Researcher: The target is a NodB homology domain-containing protein: MYHDLGDDASSNDLYLLSSTSFRAQIEAISQLARSHRTPLVRLAAEPQPGIAVTFDDGYRSTLAIAAPLLEQHGMPFHVFATRAYCQSGDARYLNETDLYELASLPNVVIGAHGTTHTRLAQMSQEDLHRELLDAKDWLQQVIQRPVDSLSYPHGSFTPATAEAVQRHGYSYACSSQPGTFHSVEQRFAIPRIDIWSRDSARTATHKLRGAWDWIL

The starting nanobody, numbered sequentially along its chain, is: QVQLVESGGGLVQTGDSLRLSCAASGRTFSITTMGWFRQAPGKERELVAAIYVLVDLPYYADFAKGRFTISRDNAKNMLYLRMSSLKPEDTAVYYCAARERFRLSLSPELFDYWGQGTQVTVSS

In silico complex, binder last:
């Protein structure tokens, strides 16, 4: 799980990873996938062996930094976009033209990250319905493709939240809890491994190995 | 607000190498993509190579892979194209191009700033 990329050396943002570090991590992940004979995959409702790459919040760096690199490696990836961020006019986030361009790429999957980036577990059922509907309808109109996936803002969800996500026509959803996706029963709480601003390529591969050693 | 000036073109023999240079001036810190294009007589302008500046990642057209190398010297605001194993079909006017707004596509119509071009002629 990635968030933002860039070369702001003065930043203390835990989710702002340098482009140099990101490039090194992608090369190391690709080597790890080859050494374990495990493909680089997109997520689906049914688990399959592989490594999936995901980006939250809808940062513009996903288009400007990640997409050129990942496309040259033939690596699939997911972008979970937040409606309010993408409509804000803030240059840090993907705008609607950027989202359409990303969605046109053969190996990119666009998913929702809610409307307001608010903790979904704390919402009333009425507010949750609006939050999920508005994000899904907007995103499908922008990219002109079905939106079948979501990631929970702040990792915030309950069983009732997951049921609402399913009722709104999503096929799977990602959490922020570490672990592996090995059962279809996890499809509305797919675990992910966090990547932080200070994570080296070695640290990122250690995080991945920890998740896999349990499966072997 | 960005000016681009190419140099290094000329007449060479088949199999020779040549290095093109592009000097950039003005608001160069805002550039997200730089590239080389070429146009042979009677043909459309085509991509040769580009750099996505923010990730420092080169891209090459198929005919350029393995023969041409794009590079950038940010301190000098220079873009280079080293061409080796030149062929008569590489004969063209070579253009340096740049843009401020990022696009993943490298189509020539998506570039805002252009140099005047430098002629490369490869004799048999």
């Amino acid at each position: 799980m990635y968030h933002d990329l860039g070369d702001d050396a003065s930043s203390n943002d835990l989710y702002l990873l340098s482009s140099t570090s990101f490039r090194a991590q992608i090369e190391a992940i690709s080597q790890l996938a080859r050494s374990h004979r495990t493909p680089l995959v997109r997520l689906a409702a049914e688990p399959q062996p592989g490594i999936a790459v995901t980006f939250d919040d809808g940062y513009r760096s996903t288009l400007a930094i990640a997409a050129p690199l990942l496309e040259q490696h033939g690596m699939p990836f997911h972008v979970f976009a937040t409606r309010a961020y993408c409509q804000s006019g803030d240059a840090r986030y993907l705008n609607e033209t950027d989202l359409y361009e990303l969605a046109s790429l053969p190996n990119v999957v666009i998913g929702a990250h809610g409307t307001t980036h608010t903790r979904l577990a704390q919402m009333s059922q009425e507010d949750l319905h609006r939050e999920l509907l508005d994000a899904k309808d907007w995103l499908q109109q922008v990219i002109q493709r079905p939106v079948d996936s979501l990631s929970y803002p702040h990792g915030s969800f309950t069983p009732a939240t997951a049921e609402a996500v399913q009722r709104h026509g999503y096929s799977y959803a990602c959490s922020s809890q570490p672990g592996t996706f090995h059962s279809v029963e996890q499809r509305f709480a797919i675990p992910r491994i966090d990547i932080w601003s200070r994570d080296s390529a070695r640290t990122a591969t250690h995080k991945l190995r920890g998740a896999w050693d349990w499966i072997l | 607000q960005v000016q681009l000036v190419e140099s290094g073109g000329g007449l060479v023999q088949t199999g020779d190498s040549l290095r093109l240079s592009c000097a950039a001036s003005g608001r160069t810190f805002s550039i997200t993509t730089m590239g080389w294009f070429r146009q042979a007589p009677g043909k459309e302008r085509e991509l040769v190579a580009a750099i996505y500046v923010l990730v420092d990642l080169p891209y090459y057209a198929d005919f350029a892979k393995g023969r041409f190398t794009i590079s950038r010297d940010n301190a000098k605001n220079m873009l280079y194209l080293r061409m080796s194993s030149l062929k008569p079909e590489d004969t063209a006017v070579y253009y340096c191009a740049a843009r401020e707004r990022f696009r993943l596509s490298l189509s020539p119509e998506l570039f805002d700033y252009w140099g005047q071009g430098t002629q490369v002629t490869v004799s048999s």

Modeller: All structures and effects on binding here are computed predictions, not laboratory measurements.

Researcher: In the binder's CDR3, Leu104 rests against target Ala67, Pro68 and Leu105, with a backbone hydrogen bond to Glu101. What does L104Y do?

Modeller: It is predicted to improve binding and is carried forward. Tyrosine keeps those contacts and also packs against target Glu71 and Glu101, probably because its ring covers more surface.

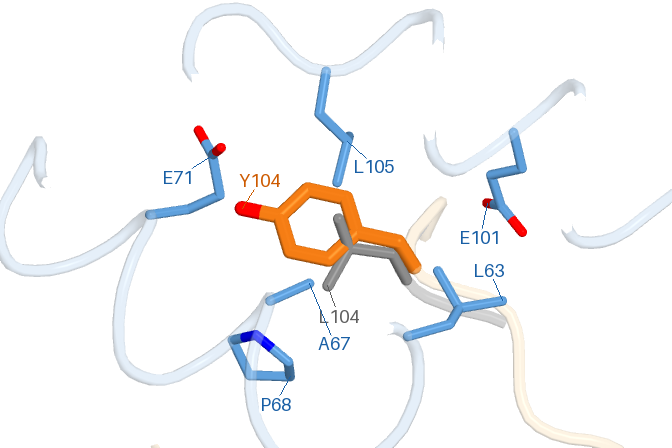
L104Y is shown near target Pro68, Glu71 and Glu101, with the old side chain gray, the new one orange and target residues blue. Throughout, dashed lines are the polar contacts of just the one model drawn; the text counts only contacts that most of the models share.

Researcher: Binder Arg101 forms a salt bridge with target Asp98 but sits near the like-charged Arg60. How does R101S fare?

Modeller: It is predicted to be deleterious, so arginine stays. Serine makes no lasting contact, and binder Phe102 loses its hydrogen bond to target Arg60. The salt bridge may outweigh the repulsion.

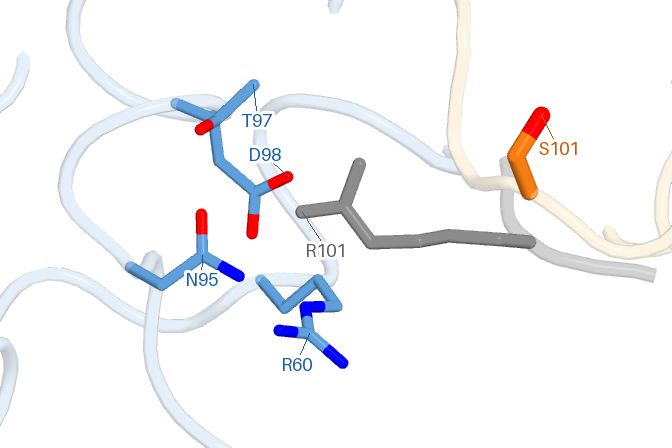
R101S is shown with target Arg60 and Asp98.

Researcher: And P58F, where the CDR2 proline only grazes target Gln72?

Modeller: This replacement is predicted to impair binding and is dropped. Phenylalanine finds no stable partner, and the contacts leave the decline unexplained.

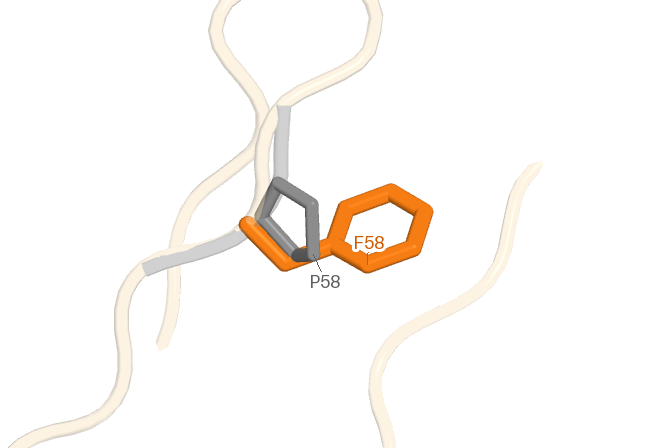
P58F is shown with no target residue close enough to draw.

Researcher: What about V55A, L57V and F102P together? On the target, binder Val55 touches Ile65 and Leu69, binder Leu57 touches Pro68, Leu69 and Gln72, and binder Phe102 touches Leu63, Ala64 and Pro68. Val55 and Phe102 also make backbone hydrogen bonds to target Arg23 and Arg60, respectively.

Modeller: The mutant is predicted to be beneficial and becomes the best design so far. Ala55 keeps its hydrogen bond and meets target Ile65 and Pro68, Val57 retains target Pro68 and Leu69, and Pro102 lies against target Arg60 and Ala64 without the hydrogen bond. Binder Leu54 now reaches target Ile65, and binder Asp56 makes a backbone hydrogen bond to target Arg23. Smaller side chains may let the loops settle closer, though no single replacement can be credited.

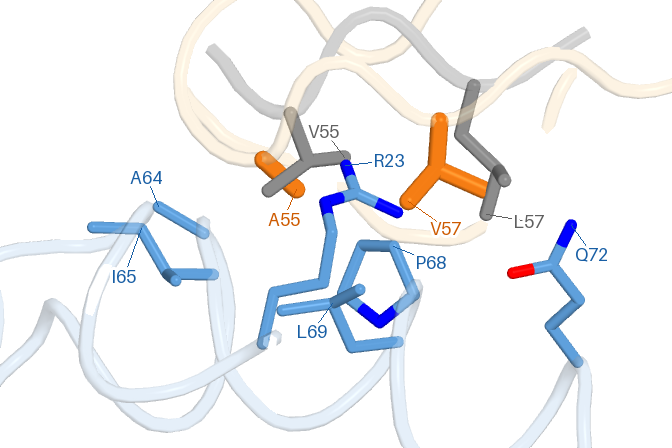
V55A and L57V are shown with target Arg23, Ile65, Pro68 and Leu69.

Researcher: Binder Leu54 touches target Ile65, Tyr104 covers the patch around target Pro68, and binder Ser105 has a backbone hydrogen bond to target Glu101. What happens with L54I, Y104M and S105P?

Modeller: Together they are predicted to impair binding relative to the best design so far. Ile54 keeps its contact, but Met104 stops packing against target Glu101. Pro105 touches that glutamate without the hydrogen bond, plausibly because proline lacks a backbone NH.

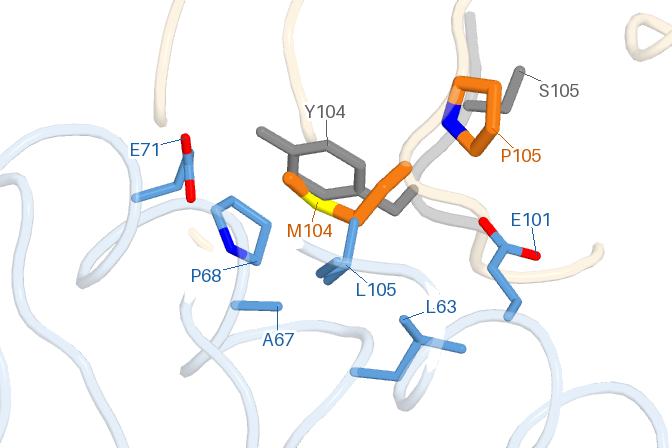
Y104M and S105P are shown with target Pro68, Glu71 and Glu101.

Researcher: Binder Pro58 now has no persistent target contact. Does P58N matter?

Modeller: It is predicted to be neutral, and proline stays. Asparagine merely brushes target Gln72, probably too lightly to count.

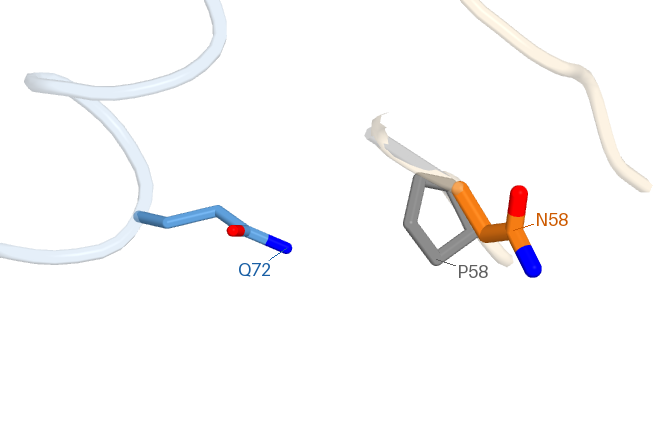
P58N is shown beside target Gln72.

Researcher: Consider A55G, Y104F and S105T. The alanine packs against target Ile65 and Pro68, while the tyrosine and serine both hold target Glu101.

Modeller: That combination is predicted to be deleterious. Phe104 keeps the tyrosine's contacts and Thr105 adds a hydrogen bond to target Glu101, but Gly55 retains only its backbone bond to target Arg23. Losing the methyl group may cost packing and loosen the loop, although its effect is not isolated.

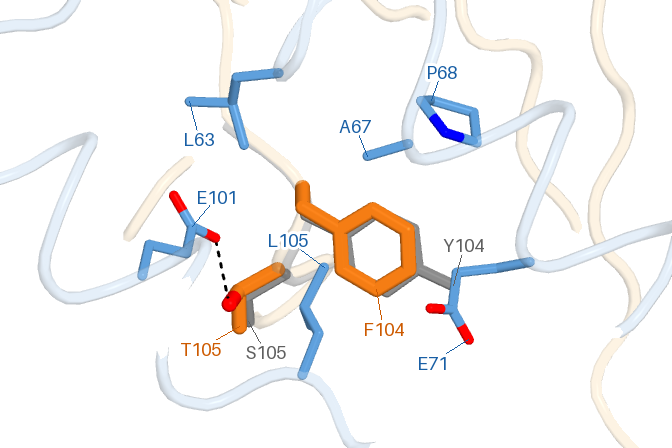
Y104F and S105T are shown with target Glu71, Glu101 and Leu105.

Researcher: What if L54R replaces the leucine lying against target Ile65?

Modeller: It is predicted to impair binding. Arginine touches target Ala64 and Ile65 and hydrogen-bonds to the backbone of target Leu5. Those gains may not repay the cost of placing a charge on a nonpolar patch.

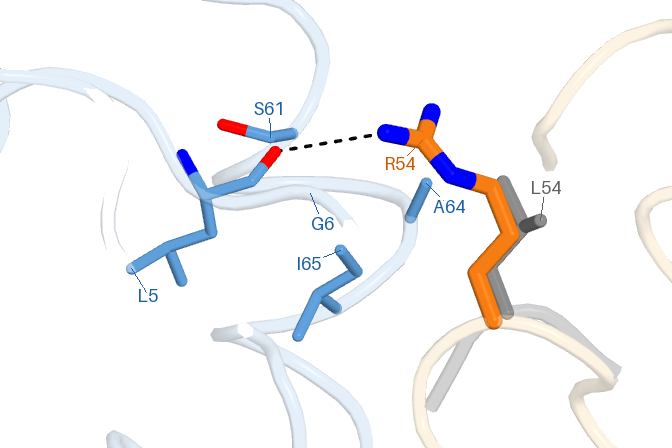
L54R is shown with target Leu5, Ala64 and Ile65.

Researcher: And L54I alone, at that same contact?

Modeller: This too is predicted to be deleterious, so leucine remains. Isoleucine still meets target Ile65, so the contacts offer no explanation. Branching nearer the backbone may fit less well.

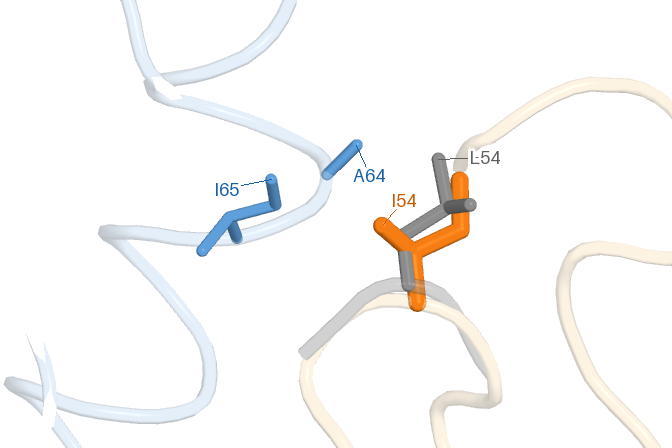
L54I is shown with target Ala64 and Ile65.

Researcher: Binder Arg103 packs against target Glu101 and forms a salt bridge with it. How does R103K compare?

Modeller: Lysine is predicted to impair binding. Both interactions survive, which suggests that arginine's broad, flat guanidinium group supplies something beyond charge.

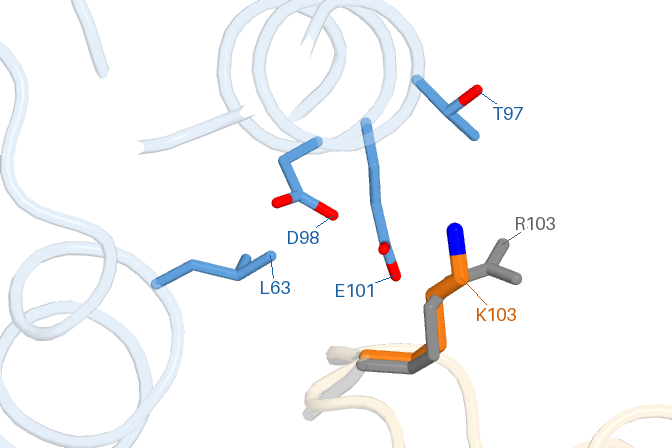
R103K is shown with target Asp98 and Glu101.

Researcher: Take Y52F, R103A and Y104A. Binder Tyr52 touches target Pro68, Arg103 pairs with target Glu101, and Tyr104 contacts both of those target residues.

Modeller: The mutant is predicted to be strongly deleterious. Phe52 keeps its contact, but the salt bridge disappears, Ala104 packs only against target Leu105, and binder Ser105 loses its hydrogen bond. Stripping two neighbouring CDR3 side chains is the likely cause.

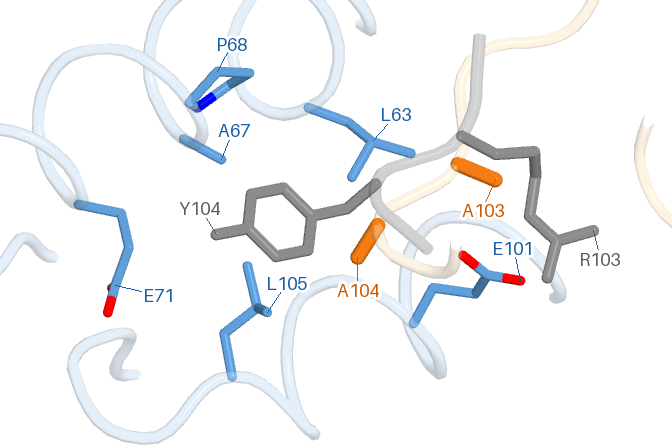
R103A and Y104A are shown with target Pro68, Glu101 and Leu105.

Researcher: What about A55L, where alanine sits against target Ile65 and Pro68?

Modeller: It is predicted to impair binding severely. Leucine touches target Ser19, Arg23, Ile65 and Leu69 but leaves Pro68, and binder Asp56 loses its backbone bond to target Arg23. The bulk probably displaces the loop.

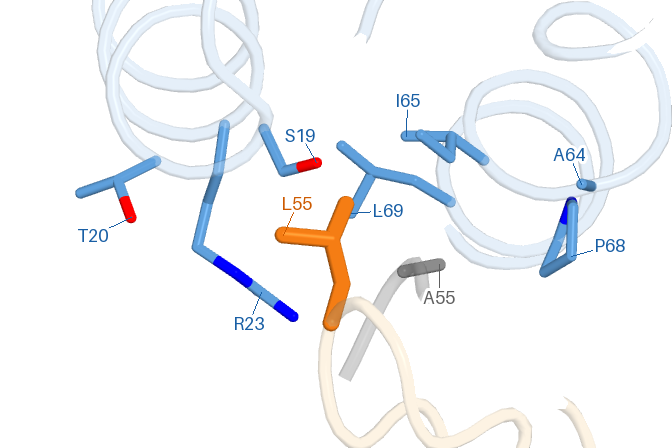
A55L is shown with target Ser19, Arg23, Ile65 and Leu69.

Researcher: How do P58T, P102V and Y104L fare? Binder Pro58 has no regular partner, Pro102 touches target Arg60 and Ala64, and Tyr104's contacts include target Glu71.

Modeller: They are predicted to be highly deleterious together. Thr58 stays unengaged, Val102 trades target Arg60 for Leu63, and Leu104 trades target Glu71 for Leu63. Losing both proline's rigidity and tyrosine's reach may unsettle CDR3.

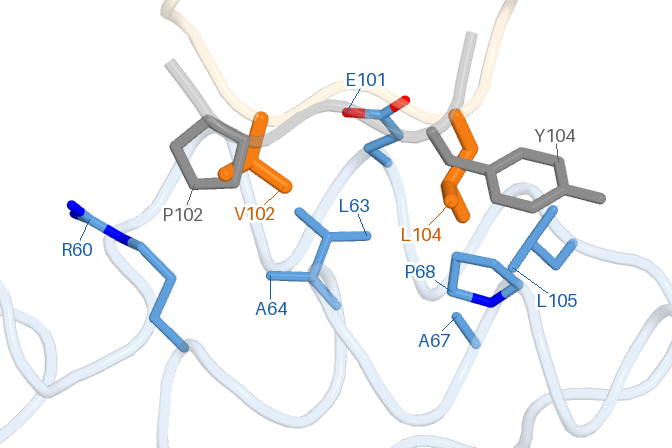
P102V and Y104L are shown with target Arg60, Leu63 and Pro68.

Researcher: And P102M alone, at the proline beside target Arg60 and Ala64?

Modeller: Methionine is predicted to impair binding. It touches the same residues, so proline's advantage may lie in constraining the backbone.

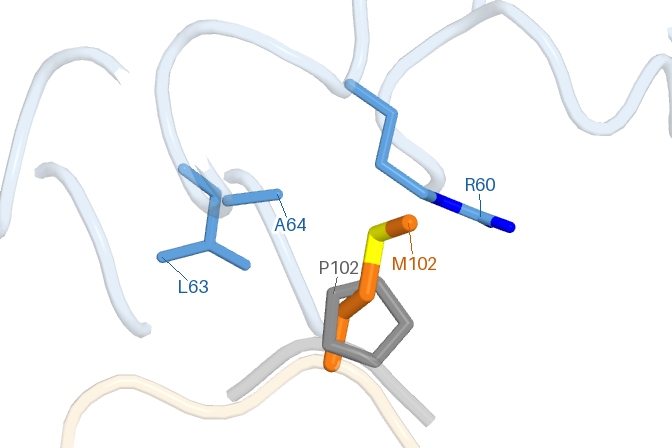
P102M is shown with target Arg60, Leu63 and Ala64.

Researcher: What comes of L54F, P58T and Y104H? Binder Leu54 meets target Ile65, binder Pro58 is free, and Tyr104 spans target Ala67, Pro68, Glu71, Glu101 and Leu105.

Modeller: This mutant is predicted to impair binding greatly. Phe54 keeps its contact and Thr58 skims target Gln72. His104 hydrogen-bonds to target Glu71 but stops packing against Ala67, Pro68 and Glu101, while binder Ser105 loses its hydrogen bond. The lost packing may contribute, though the replacements cannot be separated.

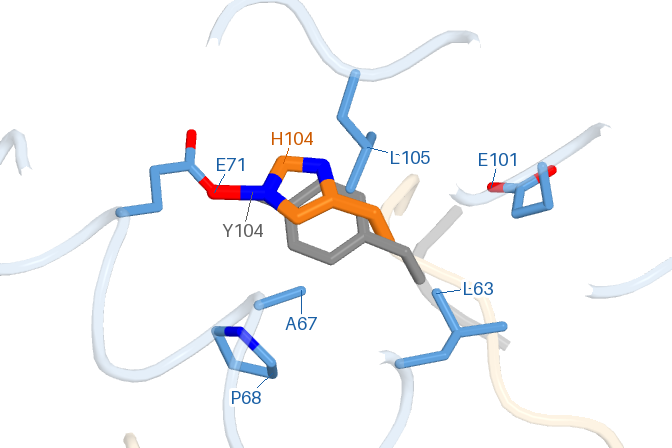
Y104H is shown with target Ala67, Pro68 and Glu71.

Researcher: With that same tyrosine, what does Y104V do alone?

Modeller: It is predicted to be deleterious. Valine keeps target Ala67, Pro68 and Leu105 but misses Glu71, and neither it nor binder Ser105 bonds to target Glu101. Binder Ala55 and Val57 also leave target Pro68, while binder Pro58 gains a backbone bond to target Gln72. The large ring may therefore help position both loops.

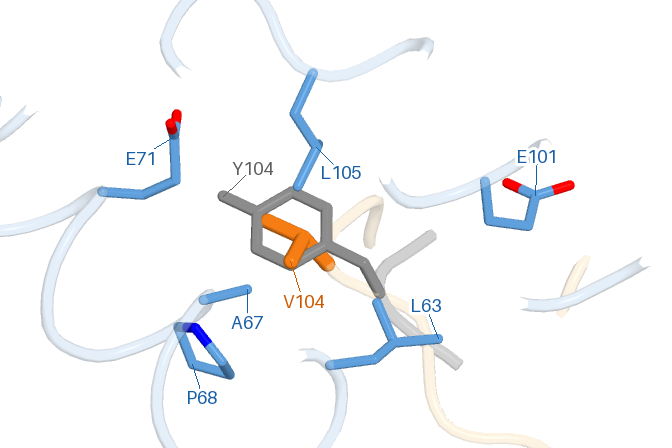
Y104V is shown with target Pro68, Glu71, Glu101 and Leu105.

Researcher: And P102D, where proline lies against target Arg60 and Ala64?

Modeller: Aspartate is predicted to impair binding. It makes only glancing contacts and no salt bridge with target Arg60. Nearby target Asp98 and Glu101 may repel it, adding to the loss of proline's constraint.

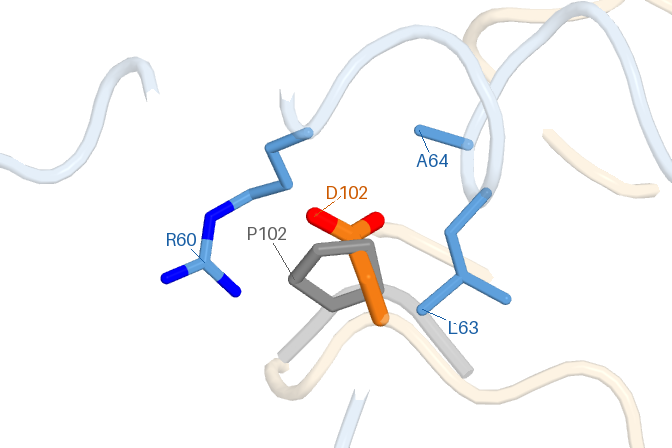
P102D is shown with target Arg60, Leu63 and Ala64.

Researcher: Which design is best overall?

Modeller: The one carrying V55A, L57V, F102P and L104Y. Together they are predicted to improve binding greatly over the start, with moderate confidence in the modelled interface. Its sequence is: QVQLVESGGGLVQTGDSLRLSCAASGRTFSITTMGWFRQAPGKERELVAAIYVLADVPYYADFAKGRFTISRDNAKNMLYLRMSSLKPEDTAVYYCAARERPRYSLSPELFDYWGQGTQVTVSS

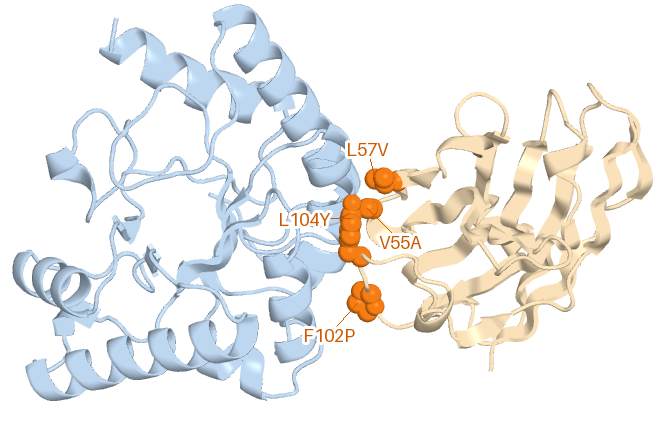
The final complex is shown with the target pale blue, the binder pale orange and the side chains that differ from the start as orange spheres.

Researcher: What does this target want from a binder?

Modeller: The predictions favor compact nonpolar packing along the target helix bearing Ala64, Ile65, Pro68 and Leu69, flanked by polar bonds to target Arg23 and Glu101. In the binder's CDR2, that means leucine at 54 and alanine at 55, with Tyr52 and Val57 against the helix and backbone hydrogen bonds at 55 and 56. Neither single replacement of binder Pro58 helps.

In CDR3, they favor arginine at 101, rigid proline at 102, salt-bridging arginine at 103, a broad tyrosine ring at 104 and an intact backbone hydrogen bond at 105. They disfavor bulk at 55, arginine or isoleucine at 54, a flexible or acidic residue at 102, lysine at 103 and a small side chain at 104.